# Fitting a nanobody to a VapC toxin

How does a binder grip a surface that is greasy in one place and charged in the next? Our site, on a bacterial VapC family toxin from a type II toxin-antitoxin system, mixes hydrophobic side chains with acids, bases and exposed backbone. A nanobody must cover the nonpolar parts while finding partners for any polar groups it buries.

Every structure and outcome here is a computational prediction, and none has been measured.

The target sequence is: MLDTHVWFWYLVGSDRLPPGLRDAIDDALGELWLSPISVWELCMLDERGRVRLEPDRRSWVEEALGRLPLEEASLNREVALVSSEVELAQRDPADRFLAATALVFGLTLLTVDERLTNAPGIPTRSS

The starting nanobody is: QVQLVESGGGLVQPGRSLRLSCAASGYISSDSLVAWYRQAPGKQRELVASILGDRLKFYADSVKGRFTISRDNGKNTVYLQMNSLKPEDTAVYYCNVDRGRYWGQGTQVTVSS

Co-folded model of the target and the binder:
């Protein structure tokens, strides 16, 4: 399962993506997952002017999902319940939902965020 | 093996335009990711723009509305059209392909009065 920044960095070719994570994505094509929370987060970054997506955020996301096929890790009731139970250093709602999604779906979360990599019981990969 | 050659850099006055080219020797898939980076003296290299295939484009906040990335697969070339140039755009500009697998040698852009 890709976190939001790992997904975005891979798509745009950012060298902020560690080579180990890039290789993990390349090796796992057809086995990758994405939460709807990551789509929402990218849309918020575009709305805030932190990134620019052309021609618009909807078209960009639809084209991106067509080029890198991802299974949807759905935001369901079990994810919502588990999100209230995860132990994170900060109470960022997006991070809680991403961590909970990884647990519920039995996935490893690819992330460089130390708040997630340091969280007890959350399966993560950062390299 | 793919080799990348950037061209079109130079010295220009603020407000002017330049068009950078990145020509590839060897096969580059039409679905590959091509990116432009820049590095100013004493700063870290930064992603400026990228194109995946011929439609999915990204621009850094610092250049949005001024720069346009495009691709001509028939010529095996990627372009960066740089309009309304500012002194802060002064840097060596690099192209890369395939998420950093291939890098060019860079072309200098200097924006100065």
């Amino acid at each position: 399962m890709l976190d939001t920044h790992v997904w975005f960095w891979y798509l745009v070719g950012s060298d902020r993506l560690p080579p180990g994570l890039r290789d993990a994505i390349d090796d796992a094509l057809g086995e990758l997952w994405l939460s709807p929370i990551s789509v929402w987060e990218l849309c918020m970054l575009d709305e805030r002017g932190r990134v620019r997506l052309e021609p618009d955020r909807r078209s960009w996301v639809e084209e991106a999902l067509g080029r890198l096929p991802l299974e949807e890790a759905s935001l369901n009731r079990e994810v919502a319940l588990v999100s209230s139970e995860v132990e994170l250093a900060q109470r960022d709602p997006a991070d809680r939902f991403l961590a909970a999604t990884a647990l519920v779906f039995g996935l490893t979360l690819l992330t460089v965020d130390e708040r997630l990599t340091n969280a007890p019981g959350i399966p993560t990969r950062s390299s | 093996q793919v080799q990348l050659v950037e061209s079109g850099g130079g010295l220009v006055q603020p407000g002017r335009s330049l068009r950078l080219s990145c020509a590839a020797s060897g096969y580059i898939s039409s679905d590959s990711l091509v990116a432009w980076y820049r590095q100013a003296p004493g700063k870290q290299r930064e992603l400026v723009a990228s194109i995946l295939g011929d439609r999915l484009k990204f621009y850094a906040d610092s250049v949005k509305g001024r720069f346009t990335i495009s691709r001509d697969n028939g010529k095996n070339t990627v372009y960066l059209q740089m309009n309304s140039l500012k002194p802060e755009d002064t840097a060596v500009y690099y192209c890369n392909v395939d998420r950093g697998r291939y890098w060019g040698q860079g072309t200098q852009v200097t924006v100065s009065s």

Numbering runs sequentially along each chain, without an antibody scheme. Edits always concern the binder, and each variant is built on, and compared with, the running best.

## Tyr59Arg

With Tyr59Arg in CDR2, the modelled interface deteriorates. The tyrosine lies against target Glu54, and arginine forms a salt bridge there instead. That sounds attractive, but an exposed ion pair competes with water and may not repay the lost ring packing. We keep tyrosine.

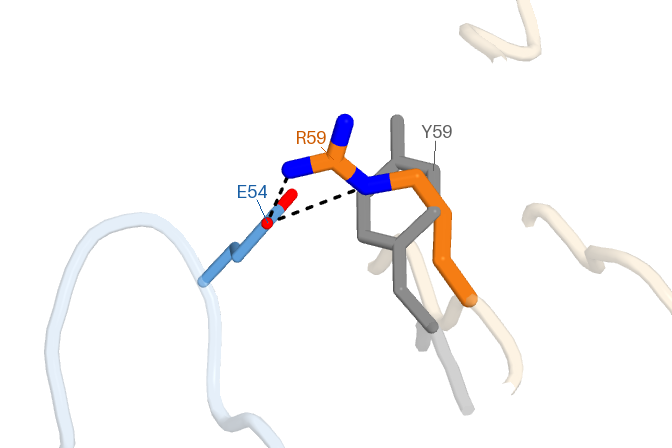
Tyr59Arg beside target Glu54, with the old side chain gray, the new one orange and target residues blue. Each close-up shows one of several predicted models, with close polar atoms joined by dashes; the discussion ignores those that don't recur across predictions.

## Leu56Ala

Leu56Ala, also in CDR2, improves the modelled interface. Leucine touches Trp60, Glu63 and Ala64 on a target helix, while alanine gives up Ala64. Binder Leu52 takes over that contact, and binder Asp54 gains a backbone hydrogen bond to target Glu63, although binder Arg55 loses its salt bridge there. Perhaps the loop settles differently around a smaller side chain. This becomes the running best.

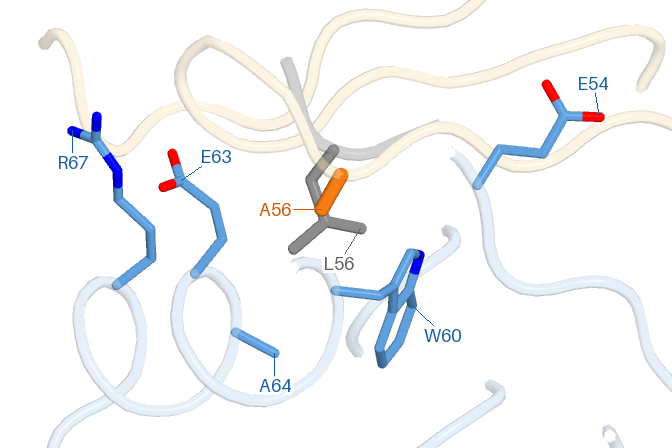
Leu56Ala with target Glu54, Trp60, Glu63, Ala64 and Arg67.

## Leu33Tyr and Ser50Tyr

Leu33Tyr in CDR1 and Ser50Tyr in CDR2 together make the modelled interface deteriorate sharply, leaving no reliable pose. Beforehand, the leucine covers target Leu11 and Val12, and the serine hydrogen-bonds to Val12's backbone. The rings probably crowd this close fit, but we cannot blame either individually.

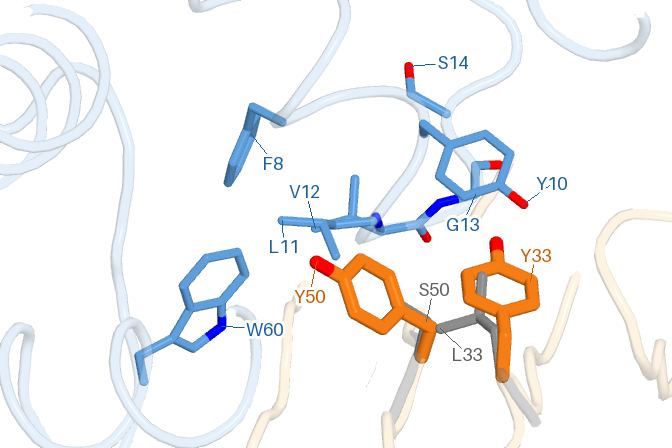
Leu33Tyr and Ser50Tyr laid onto the earlier design's pose, near target Leu11, Val12 and Gly13.

## Arg55Leu and Lys57Asn

The CDR2 pair Arg55Leu and Lys57Asn brings a severe deterioration, and the complex cannot be modelled with confidence. Arg55 only grazes the target, while Lys57 uses its backbone to bond with target Glu54 and Trp60. Removing positive charge near target glutamates may matter, though the edits cannot be separated.

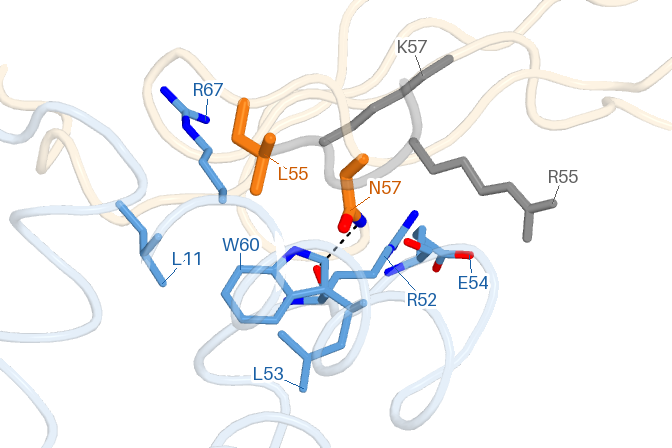
Arg55Leu and Lys57Asn near target Arg52, Glu54 and Trp60.

## Leu52Phe

Leu52Phe in CDR2 makes the modelled interface much worse. Leucine rests on target Ala64 and Arg67, and phenylalanine also reaches Leu11, Trp60 and Glu63. Meanwhile, binder Ala56 loses target Trp60 and binder Asp54 loses its hydrogen bond. The ring seems to win its contacts by displacing its neighbours.

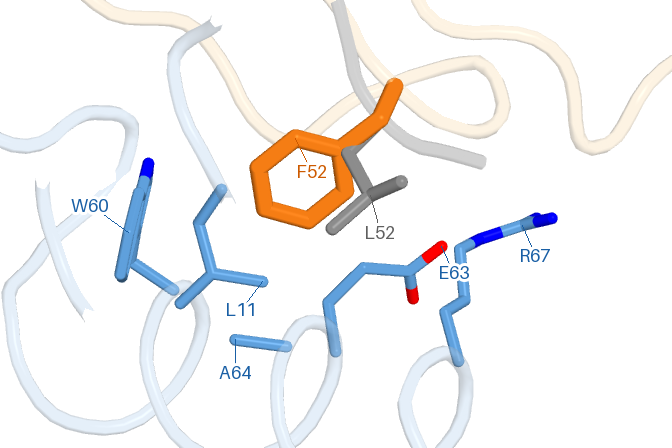
Leu52Phe among target Leu11, Trp60, Glu63, Ala64 and Arg67.

## Leu52Val and Ala56Leu

When Leu52Val accompanies Ala56Leu, the modelled interface deteriorates. Valine keeps target Arg67 but loses Ala64, which the restored Leu56 now touches. Binder Asp54 again loses its bond to target Glu63. Either edit could be responsible, and neither is kept.

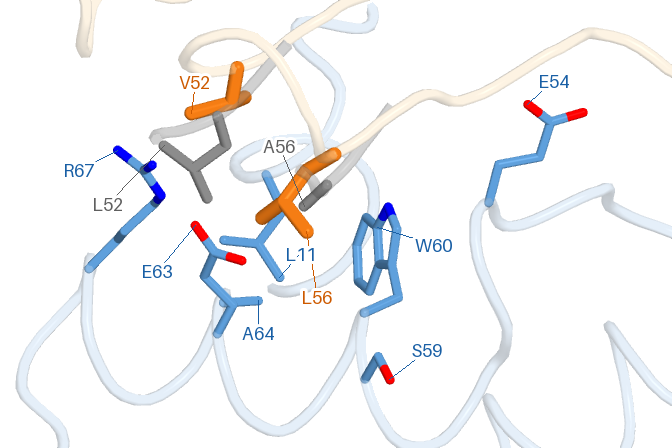
Leu52Val and Ala56Leu near target Trp60, Glu63, Ala64 and Arg67.

## Arg55Tyr

Arg55Tyr also gives a poorer modelled interface. Where arginine merely brushes the surface, tyrosine settles against target Pro55, Ser59 and Glu63, and binder Asp54's hydrogen bond disappears. A positive charge near target acids may be worth more than the added packing.

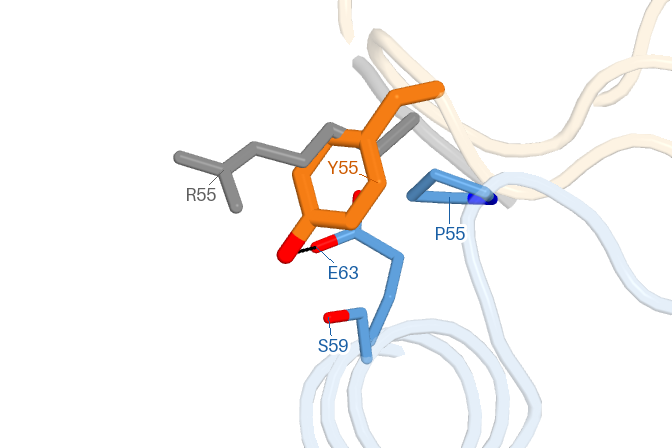
Arg55Tyr with target Pro55, Ser59 and Glu63.

## Gly53Asn

The modelled interface deteriorates steeply with Gly53Asn in CDR2. Glycine scarcely meets target Glu63 and Arg67. Asparagine hydrogen-bonds to Glu63, while binder Asp54 stops doing so. The contacts hardly explain so large a setback, but the loop may need backbone angles that glycine adopts easily.

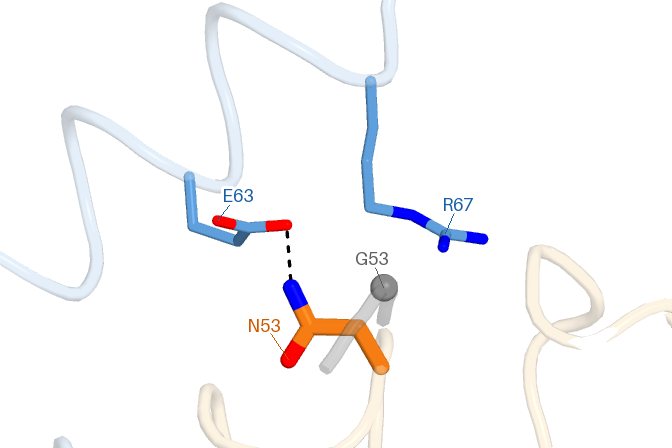
Gly53Asn beside target Glu63 and Arg67.

## Gly100Gln

Gly100Gln in CDR3 improves the modelled interface. This glycine has no consistent contact, whereas glutamine hydrogen-bonds to the backbone of target Gly13 and rests against Asp15. Binder Tyr37 also recovers a bond to Asp15's backbone. A long, neutral amide plausibly suits this loop's exposed peptide groups. The running best now carries Ala56 and Gln100.

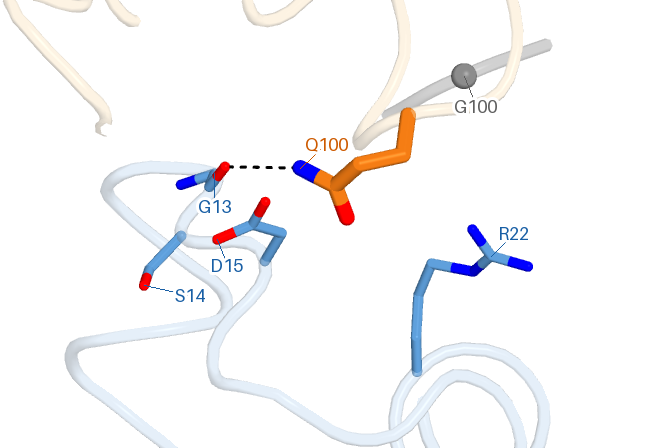
Gly100Gln with target Gly13, Ser14, Asp15 and Arg22.

## Leu52Phe with Gln100 present

On this background, Leu52Phe again makes the modelled interface deteriorate, though less drastically. Leucine touches target Arg67, and the ring adds Leu11, Ala64 and Leu68. No lost contact explains the result, but both phenylalanine variants suggest that this spot accommodates a ring poorly.

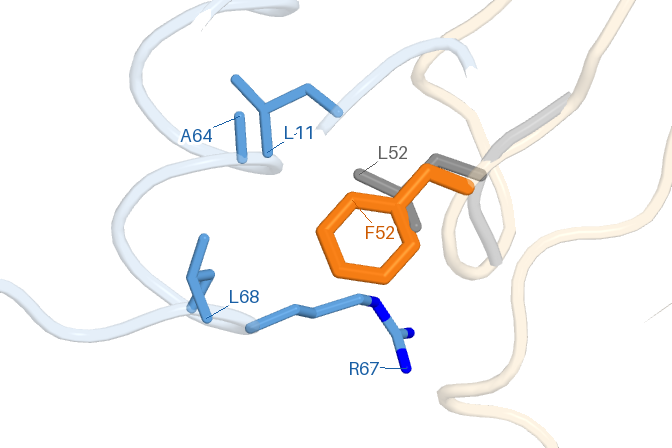
Leu52Phe with target Leu11, Ala64, Arg67 and Leu68.

## Ala56Ser

Ala56Ser leaves the modelled interface worse off. Serine retains alanine's contacts with target Trp60 and Glu63 and adds a hydrogen bond to Glu63. Stripping water from a hydroxyl beside tryptophan may cost more than that bond returns.

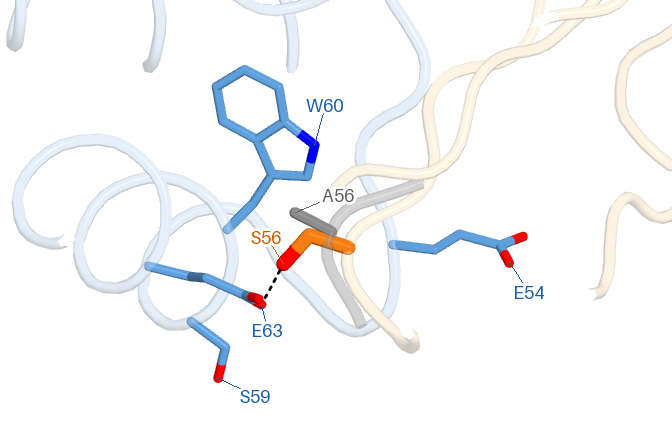
Ala56Ser near target Glu54, Ser59, Trp60 and Glu63.

## Phe58Tyr

With Phe58Tyr in CDR2, the modelled interface is essentially unchanged. Either ring covers target Phe8 and Val12, so the hydroxyl appears tolerated without adding much. The running best retains phenylalanine.

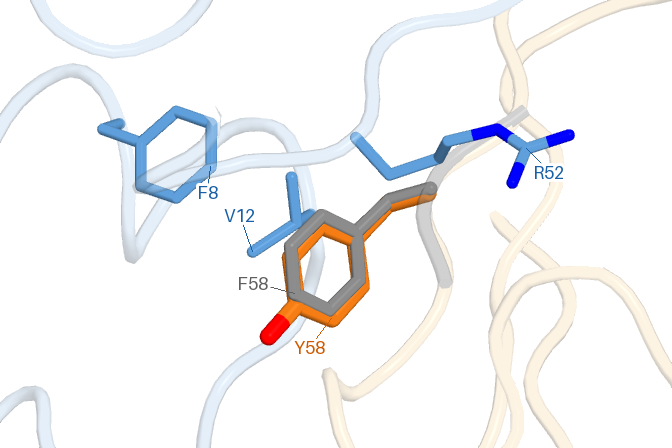
Phe58Tyr with target Phe8, Val12 and Arg52.

## Arg55His and Lys57Val

Combining Arg55His with Lys57Val causes the modelled interface to deteriorate. Histidine sits closer against target Glu63 than arginine does and bonds to it through its backbone. Valine keeps lysine's backbone bond to target Trp60 but loses the one to Glu54. Reduced positive charge is again a possible cause, without either edit being isolated.

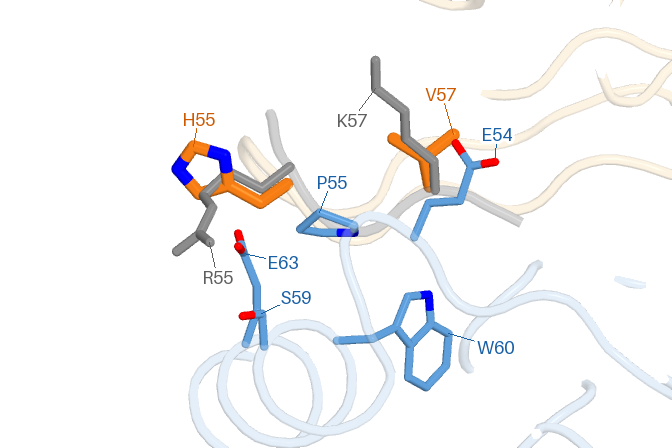
Arg55His and Lys57Val near target Glu54, Trp60 and Glu63.

## Ala56Leu and Phe58Tyr

Ala56Leu together with Phe58Tyr improves the modelled interface. Leucine adds target Ala64 to alanine's contacts, and tyrosine stays on target Phe8 and Val12. Binder Arg55 regains its salt bridge to target Glu63, although binder Arg45 loses its bridge to target Asp15.

Since tyrosine alone changes little, leucine probably contributes, perhaps in cooperation with it. Recall that alanine did better earlier, so the preferred size at binder position 56 seems to depend on context. Both edits join Gln100 in the running best.

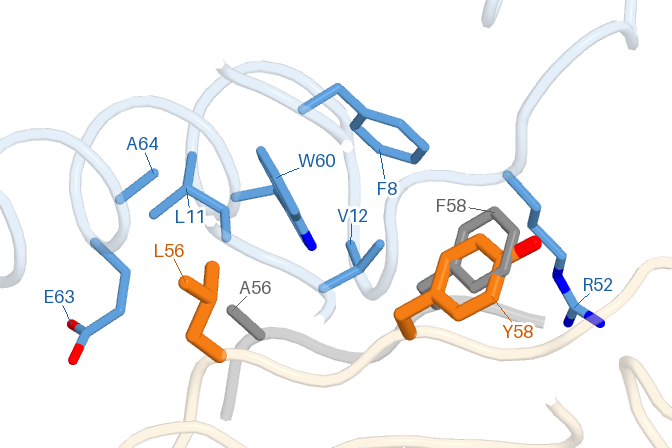
Ala56Leu and Phe58Tyr with target Phe8, Val12, Trp60, Glu63 and Ala64.

## Tyr58Leu

Tyr58Leu produces a large deterioration in the modelled interface. Leucine still meets target Phe8 and Val12 and even adds Leu53, while binder Leu47 slips off target Ser14. With phenylalanine and tyrosine performing alike, we can infer that a flat aromatic face matters beyond simple hydrophobicity.

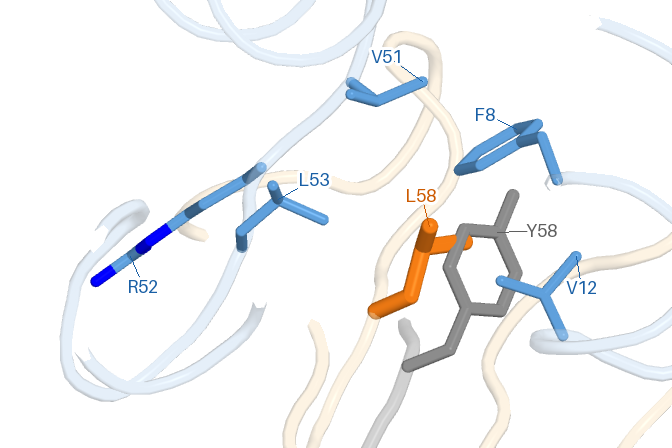
Tyr58Leu with target Phe8, Val12, Val51, Arg52 and Leu53.

## Arg101Gln

After Arg101Gln in CDR3, the modelled interface deteriorates badly. Arginine forms salt bridges with target Asp23 and Asp26 and lies against target Arg22, despite their like charges. Glutamine holds no lasting contact. The aspartates apparently outweigh the repulsion, so we keep arginine.

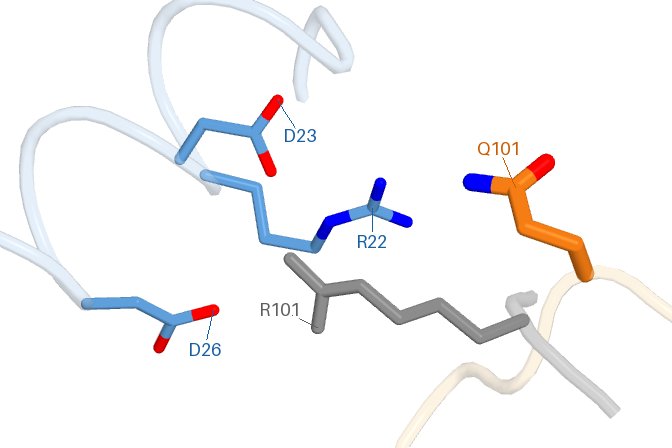
Arg101Gln beside target Arg22, Asp23 and Asp26.

## Asp54Pro

Asp54Pro in CDR2 leaves the modelled interface about where it stands. Aspartate and proline both just skim target Arg67, suggesting that this side chain contributes little. The edit is not carried forward.

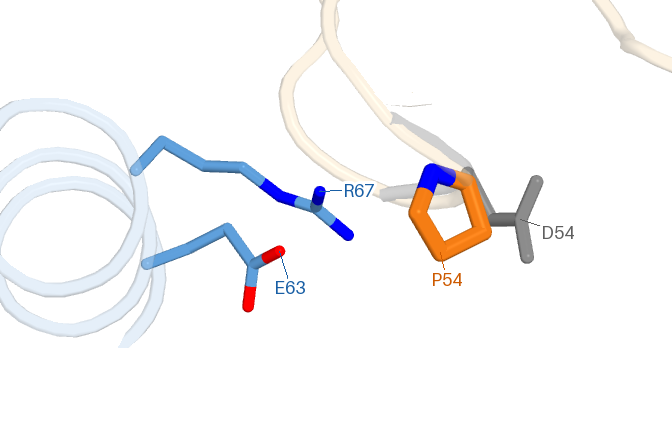
Asp54Pro near target Glu63 and Arg67.

## What this target wants

The overall best design differs from the start only by Phe58Tyr and Gly100Gln, with Leu56 restored. Its modelled interface is far better than the starting one and is predicted with confidence.

Its sequence is: QVQLVESGGGLVQPGRSLRLSCAASGYISSDSLVAWYRQAPGKQRELVASILGDRLKYYADSVKGRFTISRDNGKNTVYLQMNSLKPEDTAVYYCNVDRQRYWGQGTQVTVSS

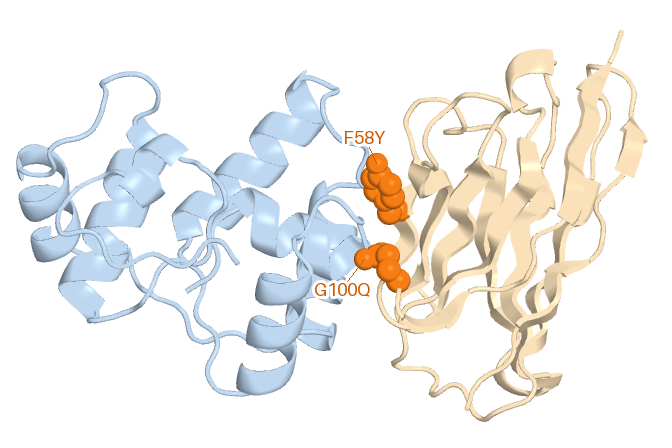
The final complex, with the target pale blue, the binder pale orange and side chains differing from the start as orange spheres.

The predictions favor an aromatic ring at binder position 58 over target Phe8 and Val12, with the compact Leu33 and Ser50 nearby. Along the target helix from Trp60 to Arg67, they favor Leu52, Gly53 and a nonpolar residue at binder position 56, whose best size depends on the rest of the design.

Around that core, they favor binder Gln100 reaching the backbone of target Gly13, Arg101 facing target Asp23 and Asp26, Arg55 near target Glu63, and Tyr59 against target Glu54. Binder Asp31, Tyr37 and Arg99 also supply polar contacts, though their importance is untested.

They argue against a ring at binder position 52, paired tyrosines at 33 and 50, serine at 56, leucine at 58, and removing the charge at 55 or 101. Above all, an added contact is no guarantee here, since several variants gain packing, a hydrogen bond or a salt bridge and still give a poorer modelled interface.